# Swapping side chains on a nanobody against a TetR regulator

The surface this nanobody covers is mostly helical, with acidic and basic side chains lying beside a small hydrophobic patch. It belongs to a TetR-family transcriptional regulator from Mycobacteriales.

Target sequence: MSTARRTRKSAEQRRDELLRCAVRVSVTDGLAAITLRRVATDLGVTPGLVSHYFSTAEQLVAGTFTSAAESDLERLLDRAESARPGAATVALIDAVLDDEARQGSALWLDAWSLGRWNAPLRAELTRLDAEWKRRVAELVAADAQAGTVRITDDAVSTATRLMTMLDGLSVQVVTRAASQADVRSIAHSYAQLELGL

Starting nanobody: QVQLVESGGGLVQVGGSLRLSCVVSGSVSSGLLMGWYRQAPGKRREMVADIDIFDFPSYAGSVKGRFTISRDNAKKTSYLQMNNVKPEDTGVYYCRLRSRSSYWGQGTQVTVSS

Here is the predicted structure of the unmutated complex.
């Protein structure tokens, strides 16, 4: 038996390459622009190679969103967790509204719109939103235990209200309905009331 | 087991250049975020730069325009190119891999001398 020496990309490496390409398409033209053919063309591979890893455009869109959103959320959490002890929640609010987060905000806006009709994407939106709120609730709880914020009910409810407010403000920045300075001012005023600052 | 190994630290003159490398080994398929942090004596560890798996970088204000982060996903390696270094860049530089969990290297010393 003759087996060529294995110098090929692993299945993991190939899948990551497809997703990286799809993320580039999303950044340039939005999530809706992602198709199996577009990714195949941009990478110079066959559509069959792409369909081996993602059987439908809907699944490729959902996978692309999940990968990019997980990366974006971890960067935001890193900023929050790198703040001074007890200041994580405020640092998160600032990070979400920072210029470096705008690409992530645009990704989520596209996903909310498409998730109305793309069931695999909607499932990932639901899962990641729940995970994101849980992670933010952990930051709120830690800051409350440290005595730097004061909450009126529980950390999960507080996190839900904060993230809902930030989602709305992020849409206004992405759509240029409000300036970044204005939304930062609104977020800080809201946070003062919500967190007893 | 996930291990991060930094290399490329050392002595560099003010205004000079140095390139740090960090190789990730172990079972984590790819880090969502690879970054460089630094710690000067008596100070908190601070973020210097990070880069996600899609090659979107971010920088601390104090190094923006002078430092460049990059990654090679195939080699599981992150690079920090330090140009026009200043005395305040002196410290121990740590590589970080972040996904759900966070992993740190042992650190490599960078000393900027005049």
């Amino acid at each position: 038996m003759s087996t060529a020496r294995r110098t090929r990309k692993s299945a993991e490496q190939r899948r990551d390459e497809l997703l990286r390409c799809a993320v580039r398409v999303s950044v340039t033209d939005g999530l809706a622009a992602i198709t199996l053919r577009r990714v195949a063309t941009d990478l110079g591979v066959t559509p069959g190679l792409v369909s081996h890893y993602f059987s439908t455009a809907e699944q490729l869109v959902a996978g692309t969103f999940t990968s990019a959103a997980e990366s974006d959320l971890e960067r935001l959490l890193d900023r929050a967790e790198s703040a001074r002890p007890g200041a994580a929640t405020v640092a998160l609010i600032d990070a979400v509204l920072d210029d470096e987060a705008r690409q992530g905000s645009a990704l989520w806006l596209d996903a909310w719109s498409l998730g109305r009709w793309n069931a695999p994407l909607r499932a990932e939106l639901t899962r990641l939103d729940a995970e994101w709120k849980r992670r933010v609730a952990e930051l709120v709880a830690a800051d409350a235990q440290a005595g730097t914020v004061r909450i009126t009910d529980d950390a999960v409810s507080t996190a839900t209200r904060l993230m809902t407010m930030l989602d709305g403000l992020s849409v206004q920045v992405v759509t240029r309905a409000a300036s970044q300075a204005d939304v930062r001012s609104i977020a800080h005023s809201y946070a003062q009331l919500e967190l007893g600052l | 087991q996930v291990q991060l190994v930094e290399s490329g630290g050392g002595l560099v003159q003010v205004g000079g250049s140095l390139r740090l490398s960090c190789v990730v080994s172990g079972s984590v398929s790819s880090g969502l975020l690879m970054g460089w942090y630094r710690q000067a004596p008596g100070k908190r560890r601070e973020m210097v730069a990070d880069i996600d798996i899609f090659d979107f970088p971010s920088y601390a204000g104090s190094v923006k325009g002078r430092f460049t982060i990059s990654r090679d996903n195939a080699k599981k390696t992150s690079y920090l190119q330090m140009n026009n270094v200043k005395p305040e860049d002196t410290g121990v530089y740590y590589c970080r891999l972040r996904s759900r969990s966070s992993y740190w290297g042992q650190g490599t010393q960078v000393t900027v001398s005049s």

All structures and binding changes here are computed, and none has been checked by measurement. Residues are numbered sequentially along each chain, not by an antibody scheme. Every swap is made in the binder, and each mutant builds on the running best, initially the starting nanobody.

## Ser29Ala and Arg98Asn

Ser29, in CDR1, grazes target Glu12. Arg98, in CDR3, forms salt bridges with target Glu74, Asp78 and Glu81 and rests against Leu77. The predicted consequence of swapping them for alanine and asparagine is greatly weakened binding.

No reliable pose emerges. Losing a positive charge among those acids is the likelier cause, though the swaps are not separated.

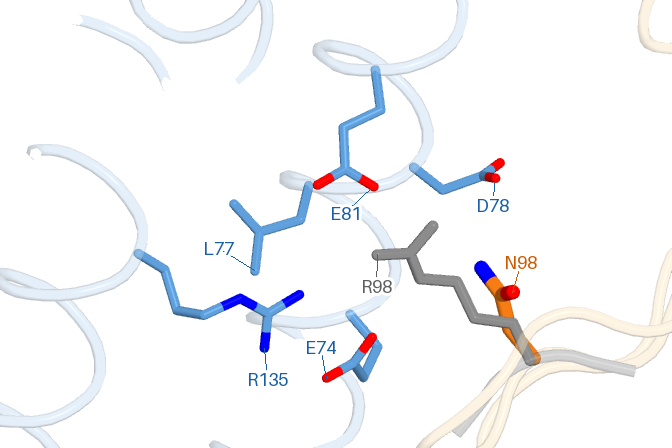
Arg98Asn, with the old side chain gray, the new one orange, and target Glu74, Leu77, Asp78, Glu81 and Arg135 blue. Only one of the repeated predictions is pictured each time, with dashes for its possible hydrogen bonds; the description keeps to bonds found in a majority of the models.

## Asp52Gly

Asp52, in CDR2, makes a salt bridge with target Arg75. The glycine form is predicted to perform far worse than the running best.

Gly52 holds no steady contact, the binder shifts, and its Phe54 leaves target Arg20 and Ser67. A side chain here may help seat the loop.

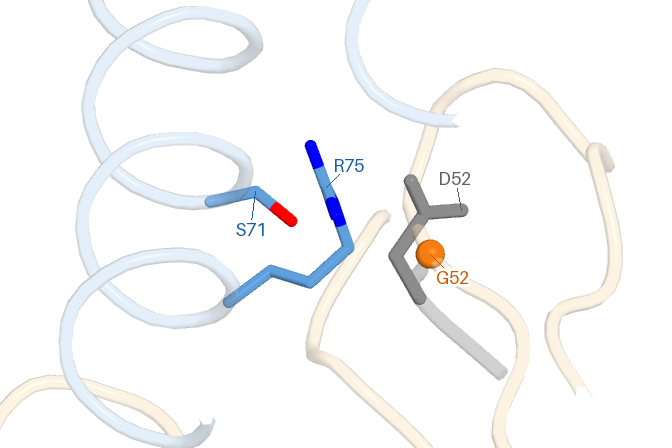
Asp52Gly beside target Ser71 and Arg75.

## Leu33Gln

Leu33, in CDR1, lies against target Arg75. When Leu33Gln is applied, contact with the target is expected to weaken sharply.

The mutant cannot be placed with confidence. Arginine has a hydrocarbon stem, which leucine probably covers better than polar glutamine does.

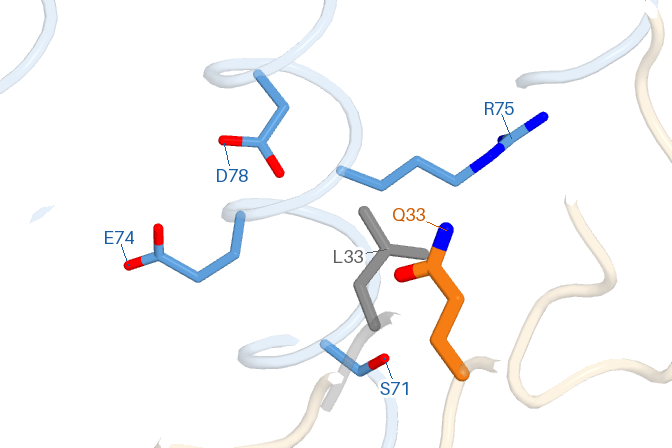
Leu33Gln with target Ser71, Glu74, Arg75 and Asp78.

## Ser29Glu and Arg98Thr

These swaps remove the serine near target Glu12 and the arginine bridging the target's acidic cluster. With both on the binder, predicted binding is far down versus the running best.

The pose moves, Glu29 skims target Asp16, and Thr98 retains only packing against target Glu74. The missing salt bridges are the likely cost.

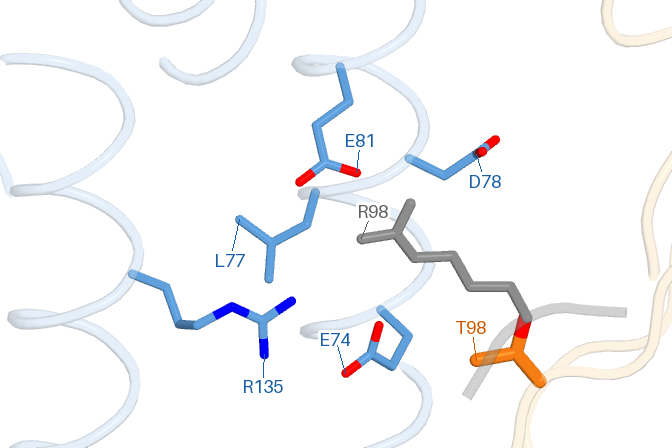
Arg98Thr with target Glu74, Leu77, Asp78, Glu81 and Arg135.

## Arg96Gly

Arg96, in CDR3, pairs with target Asp78. The computed consequence of Arg96Gly is much weaker binding.

The salt bridge disappears and the binder slides, with its Ile53 gaining packing while its Phe54 loses some. This charge pair seems to keep the wider interface in register.

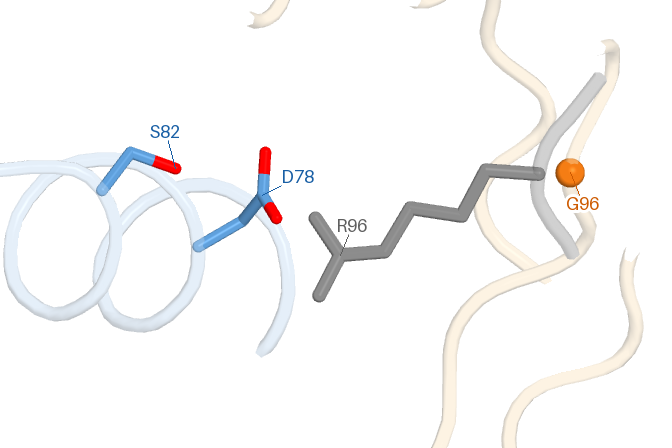
Arg96Gly near target Asp78 and Ser82.

## Asp50Gly and Pro57Ile

In CDR2, Asp50 forms salt bridges with target Arg75 and Arg79, while Pro57 just brushes that Arg75. Against the target, the double mutant is modelled as far worse than the running best.

Neither new residue makes lasting contact, and binder Ser58 loses its hydrogen bonds to target Arg79 and Glu100. Lost charge pairing and a looser backbone could both contribute.

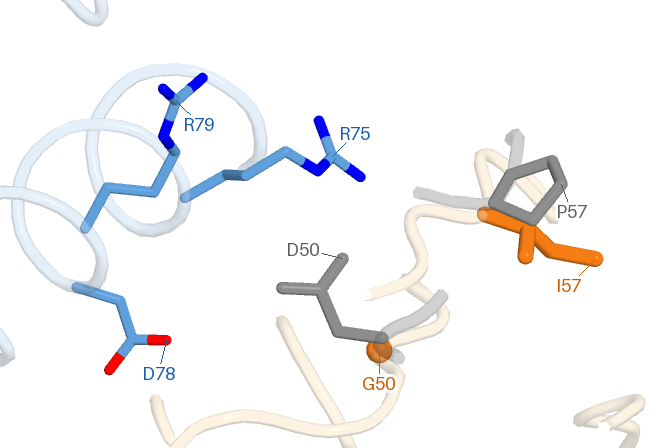
Asp50Gly and Pro57Ile with target Arg75, Asp78 and Arg79.

## Ser30Lys and Asp52Asn

Ser30, in CDR1, lightly touches target Asp16, and Asp52 pairs with target Arg75. When both swaps are applied, the predicted grip strengthens, and this becomes the running best.

Lys30 grazes target Ser67, while Asn52 trades the salt bridge for a hydrogen bond to target Ser71. Position 52 evidently can do without its charge here, but either swap could supply the gain.

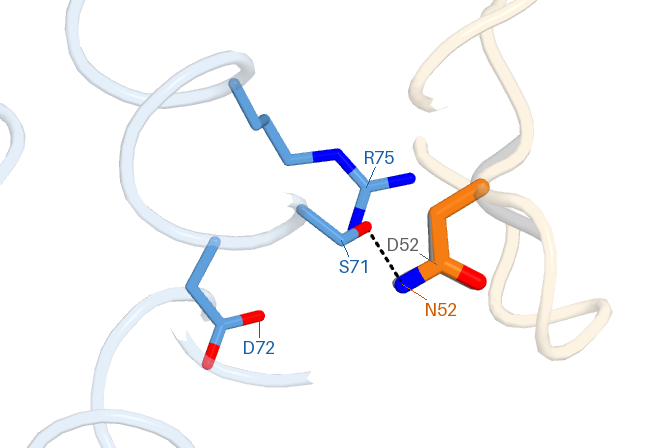
Asp52Asn with target Ser71, Asp72 and Arg75.

## Asn52Met

The new Asn52 hydrogen-bonds to target Ser71. Methionine in its place sends predicted binding far below the running best.

No dependable pose results. Methionine is longer and lacks the amide, suggesting that this spot suits a compact polar group.

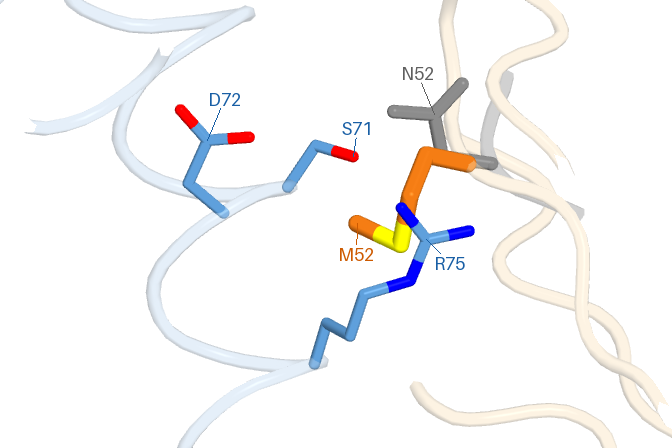
Asn52Met laid onto the earlier pose, with target Ser71, Asp72 and Arg75.

## Leu33Phe and Ile53Tyr

Leu33 now sits against target Arg75 and Asp78, and the backbone of Ile53, in CDR2, hydrogen-bonds to target Arg20. The predicted consequence of making both aromatic is weakened binding.

Phe33 adds contact with target Glu74, and Tyr53 adds packing and a hydrogen bond with target Asp16. These gains do not explain the decline.

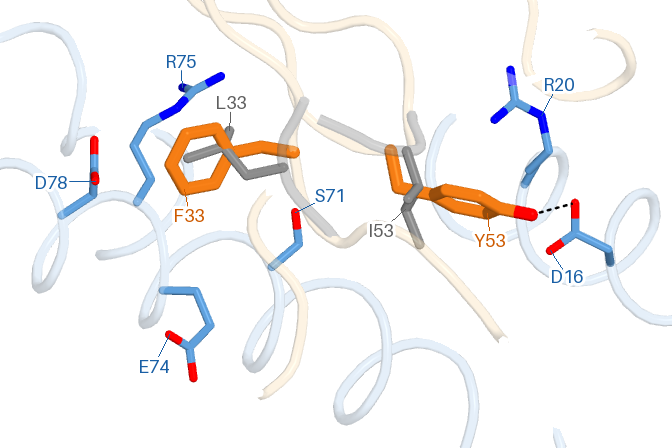
Leu33Phe and Ile53Tyr with target Asp16, Arg20, Ser71, Glu74, Arg75 and Asp78.

## Leu33Ala and Phe56Met

Leu33 covers target Arg75 and Asp78, while the ring of Phe56, in CDR2, meets target Val23 and Val27. The form carrying both swaps is expected to perform much worse than the running best.

Its placement is uncertain. Trimming the leucine and replacing the flat ring may each spoil a hydrophobic fit.

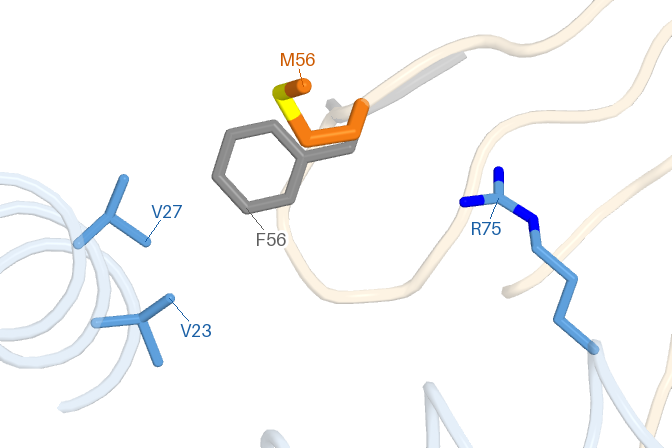
Phe56Met laid onto the earlier pose, with target Val23, Val27 and Arg75.

## Ser101Gly

Ser101, in CDR3, has no steady partner on the target. When it becomes glycine, binding is predicted to strengthen, and the swap joins the running best.

Gly101 also lacks a partner, but framework Tyr37 now packs against target Ser82. The benefit looks indirect, perhaps arising from glycine's freer backbone.

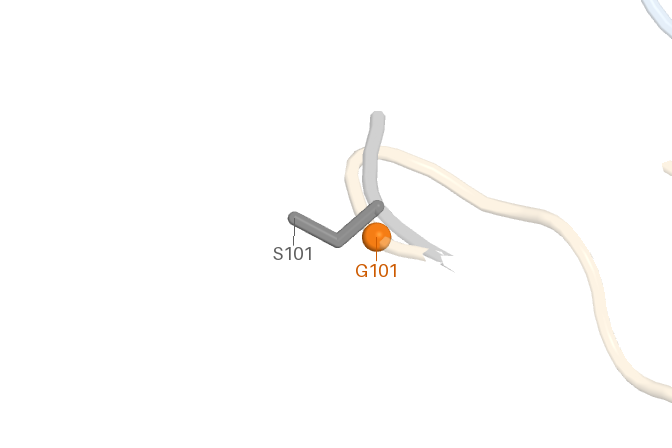
Ser101Gly, with no target residue close enough to draw.

## Ile51Tyr and Asn52Gln

Ile51, in CDR2, skims target Arg75, and Asn52 hydrogen-bonds to target Ser71. With both swaps on the binder, computed binding is steeply down.

There is no trustworthy pose to inspect. Glutamine's extra carbon may misplace the amide, or the bulky tyrosine may distort the loop.

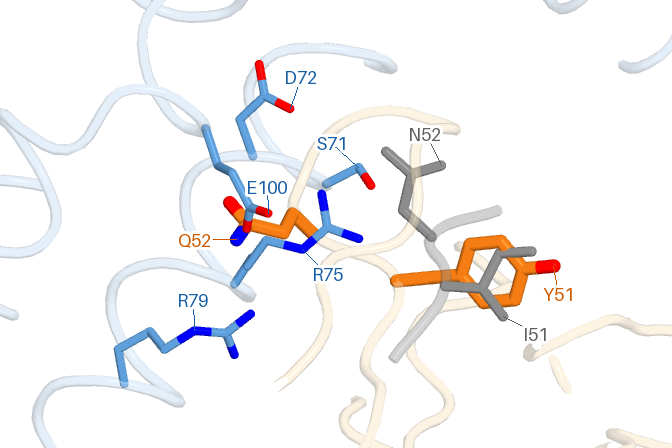
Ile51Tyr and Asn52Gln laid onto the earlier pose, with target Ser71, Asp72, Arg75, Arg79 and Glu100.

## Leu33Phe and Arg98Met

Leu33 contacts target Arg75 and Asp78, and Arg98 bridges target Glu74, Asp78 and Glu81. The modelled consequence of these swaps is a large loss of binding.

No convincing pose appears. Methionine offers length without charge, so lost salt bridges are again a plausible cause, though Phe33 may share the blame.

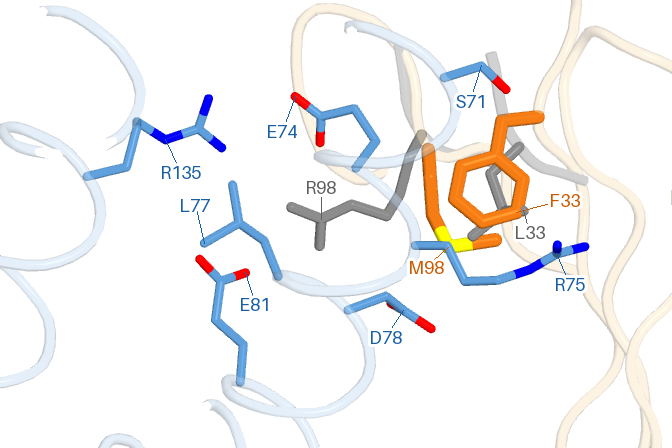
Leu33Phe and Arg98Met laid onto the earlier pose, with target residues including Glu74, Arg75, Asp78 and Glu81.

## Ile53Gln and Asp55Gly

Both old CDR2 residues hold target Arg20, Ile53 through its backbone and Asp55 through a salt bridge. The mutant is predicted to perform on a par with the running best and is not kept.

Gln53 takes over binder Asn52's hydrogen bond to target Ser71, while Gly55 loses contact. Either the bridge matters little or the swaps offset each other.

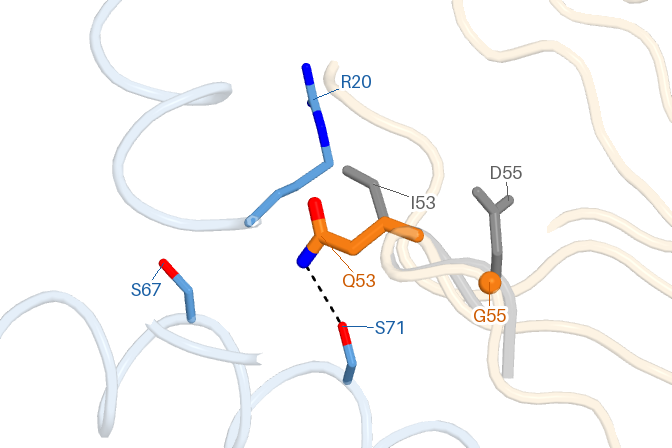
Ile53Gln and Asp55Gly with target Arg20, Ser67 and Ser71.

## Gly31Leu and Ile53Gln

Gly31, in CDR1, makes no lasting contact, and Ile53's backbone bonds to target Arg20. When these swaps are applied, binding is expected to strengthen. Both are carried forward.

Gln53 keeps the backbone bond and hydrogen-bonds to target Ser71, against which binder Asn52 now packs instead. Leu31 finds no steady partner but might shape its loop, so the credit cannot be assigned.

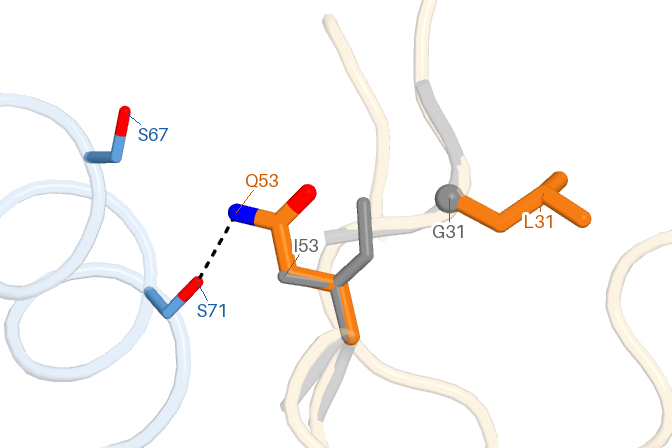
Gly31Leu and Ile53Gln with target Ser67 and Ser71.

## Ser99Arg

Ser99, in CDR3, only brushes target Glu74. With arginine there, predicted binding is down versus the running best.

Arg99 makes the same glancing contact, while binder Lys30 loses a salt bridge it has acquired with target Glu70, and binder Leu32 leaves target Glu74. The added bulk or charge may disturb nearby contacts.

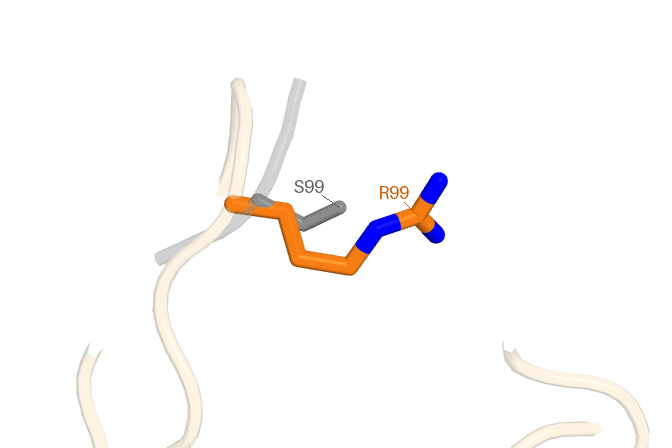
Ser99Arg, with no target residue within drawing range.

## Ile51Leu

Ile51 has only marginal contact with target Arg75. The predicted consequence of Ile51Leu is weaker binding.

Leu51 is just as peripheral, but binder Gln53 loses its hydrogen bond to target Ser71. Moving the side chain's branch point may nudge CDR2.

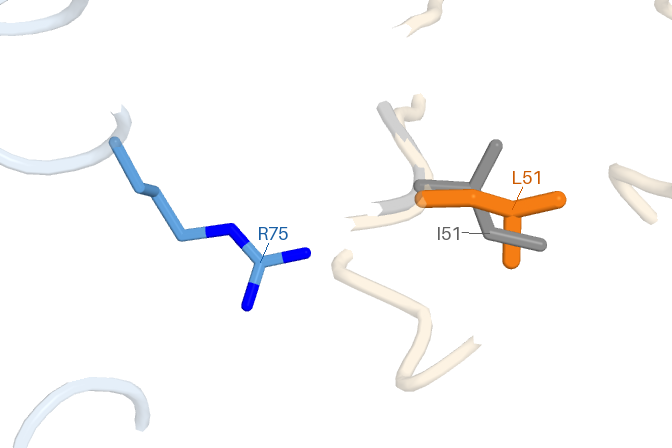
Ile51Leu beside target Arg75.

## Asp55Tyr and Ser99Asn

Asp55 pairs with target Arg20, and Ser99 grazes target Glu74. This form is computed to perform about as well as the running best, which stays unchanged.

Tyr55 lies against target Arg20, Asn99 has no steady contact, and binder Arg100 gains a salt bridge with target Glu70. The new contacts may make up for those lost.

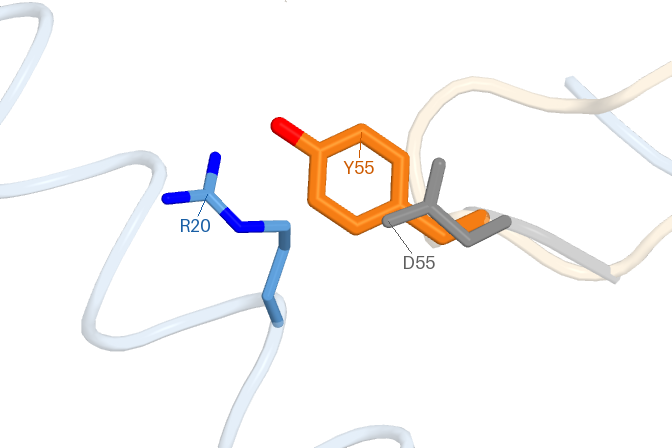
Asp55Tyr beside target Arg20.

## The final design and what the target wants

The overall best carries Ser30Lys, Gly31Leu, Asp52Asn, Ile53Gln and Ser101Gly. It is predicted to bind far better than the start, with a confidently modelled interface.

Final sequence: QVQLVESGGGLVQVGGSLRLSCVVSGSVSKLLLMGWYRQAPGKRREMVADINQFDFPSYAGSVKGRFTISRDNAKKTSYLQMNNVKPEDTGVYYCRLRSRGSYWGQGTQVTVSS

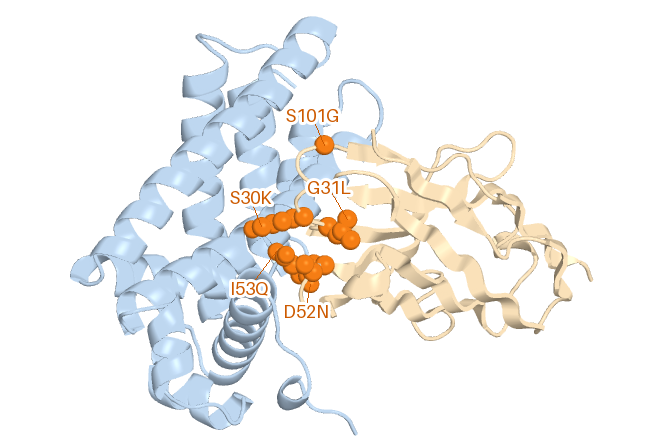
The final complex, with the target pale blue, the binder pale orange and the changed side chains as orange spheres.

The predictions favor matched charges at the core: binder Arg96 and Arg98 facing the target's Glu74, Asp78 and Glu81 cluster, and binder Asp50 facing target Arg75 and Arg79. They also favor keeping the hydrophobic contacts, with binder Leu33 over target Arg75 and the binder's Phe54 and Phe56 rings around target Val23, although Phe54 itself is never swapped.

Near target Ser71, the preferred binder has a short polar residue at 52 and glutamine at 53, with lysine at 30 and leucine at 31 in the neighboring loop. These arrive in pairs, and only glycine at 101 shows a predicted benefit on its own. Position 55 appears tolerant, at least in double mutants.

The predictions argue against removing the core charges, replacing Leu33 or Ile51, putting glycine or a long side chain at 52, and adding arginine at 99.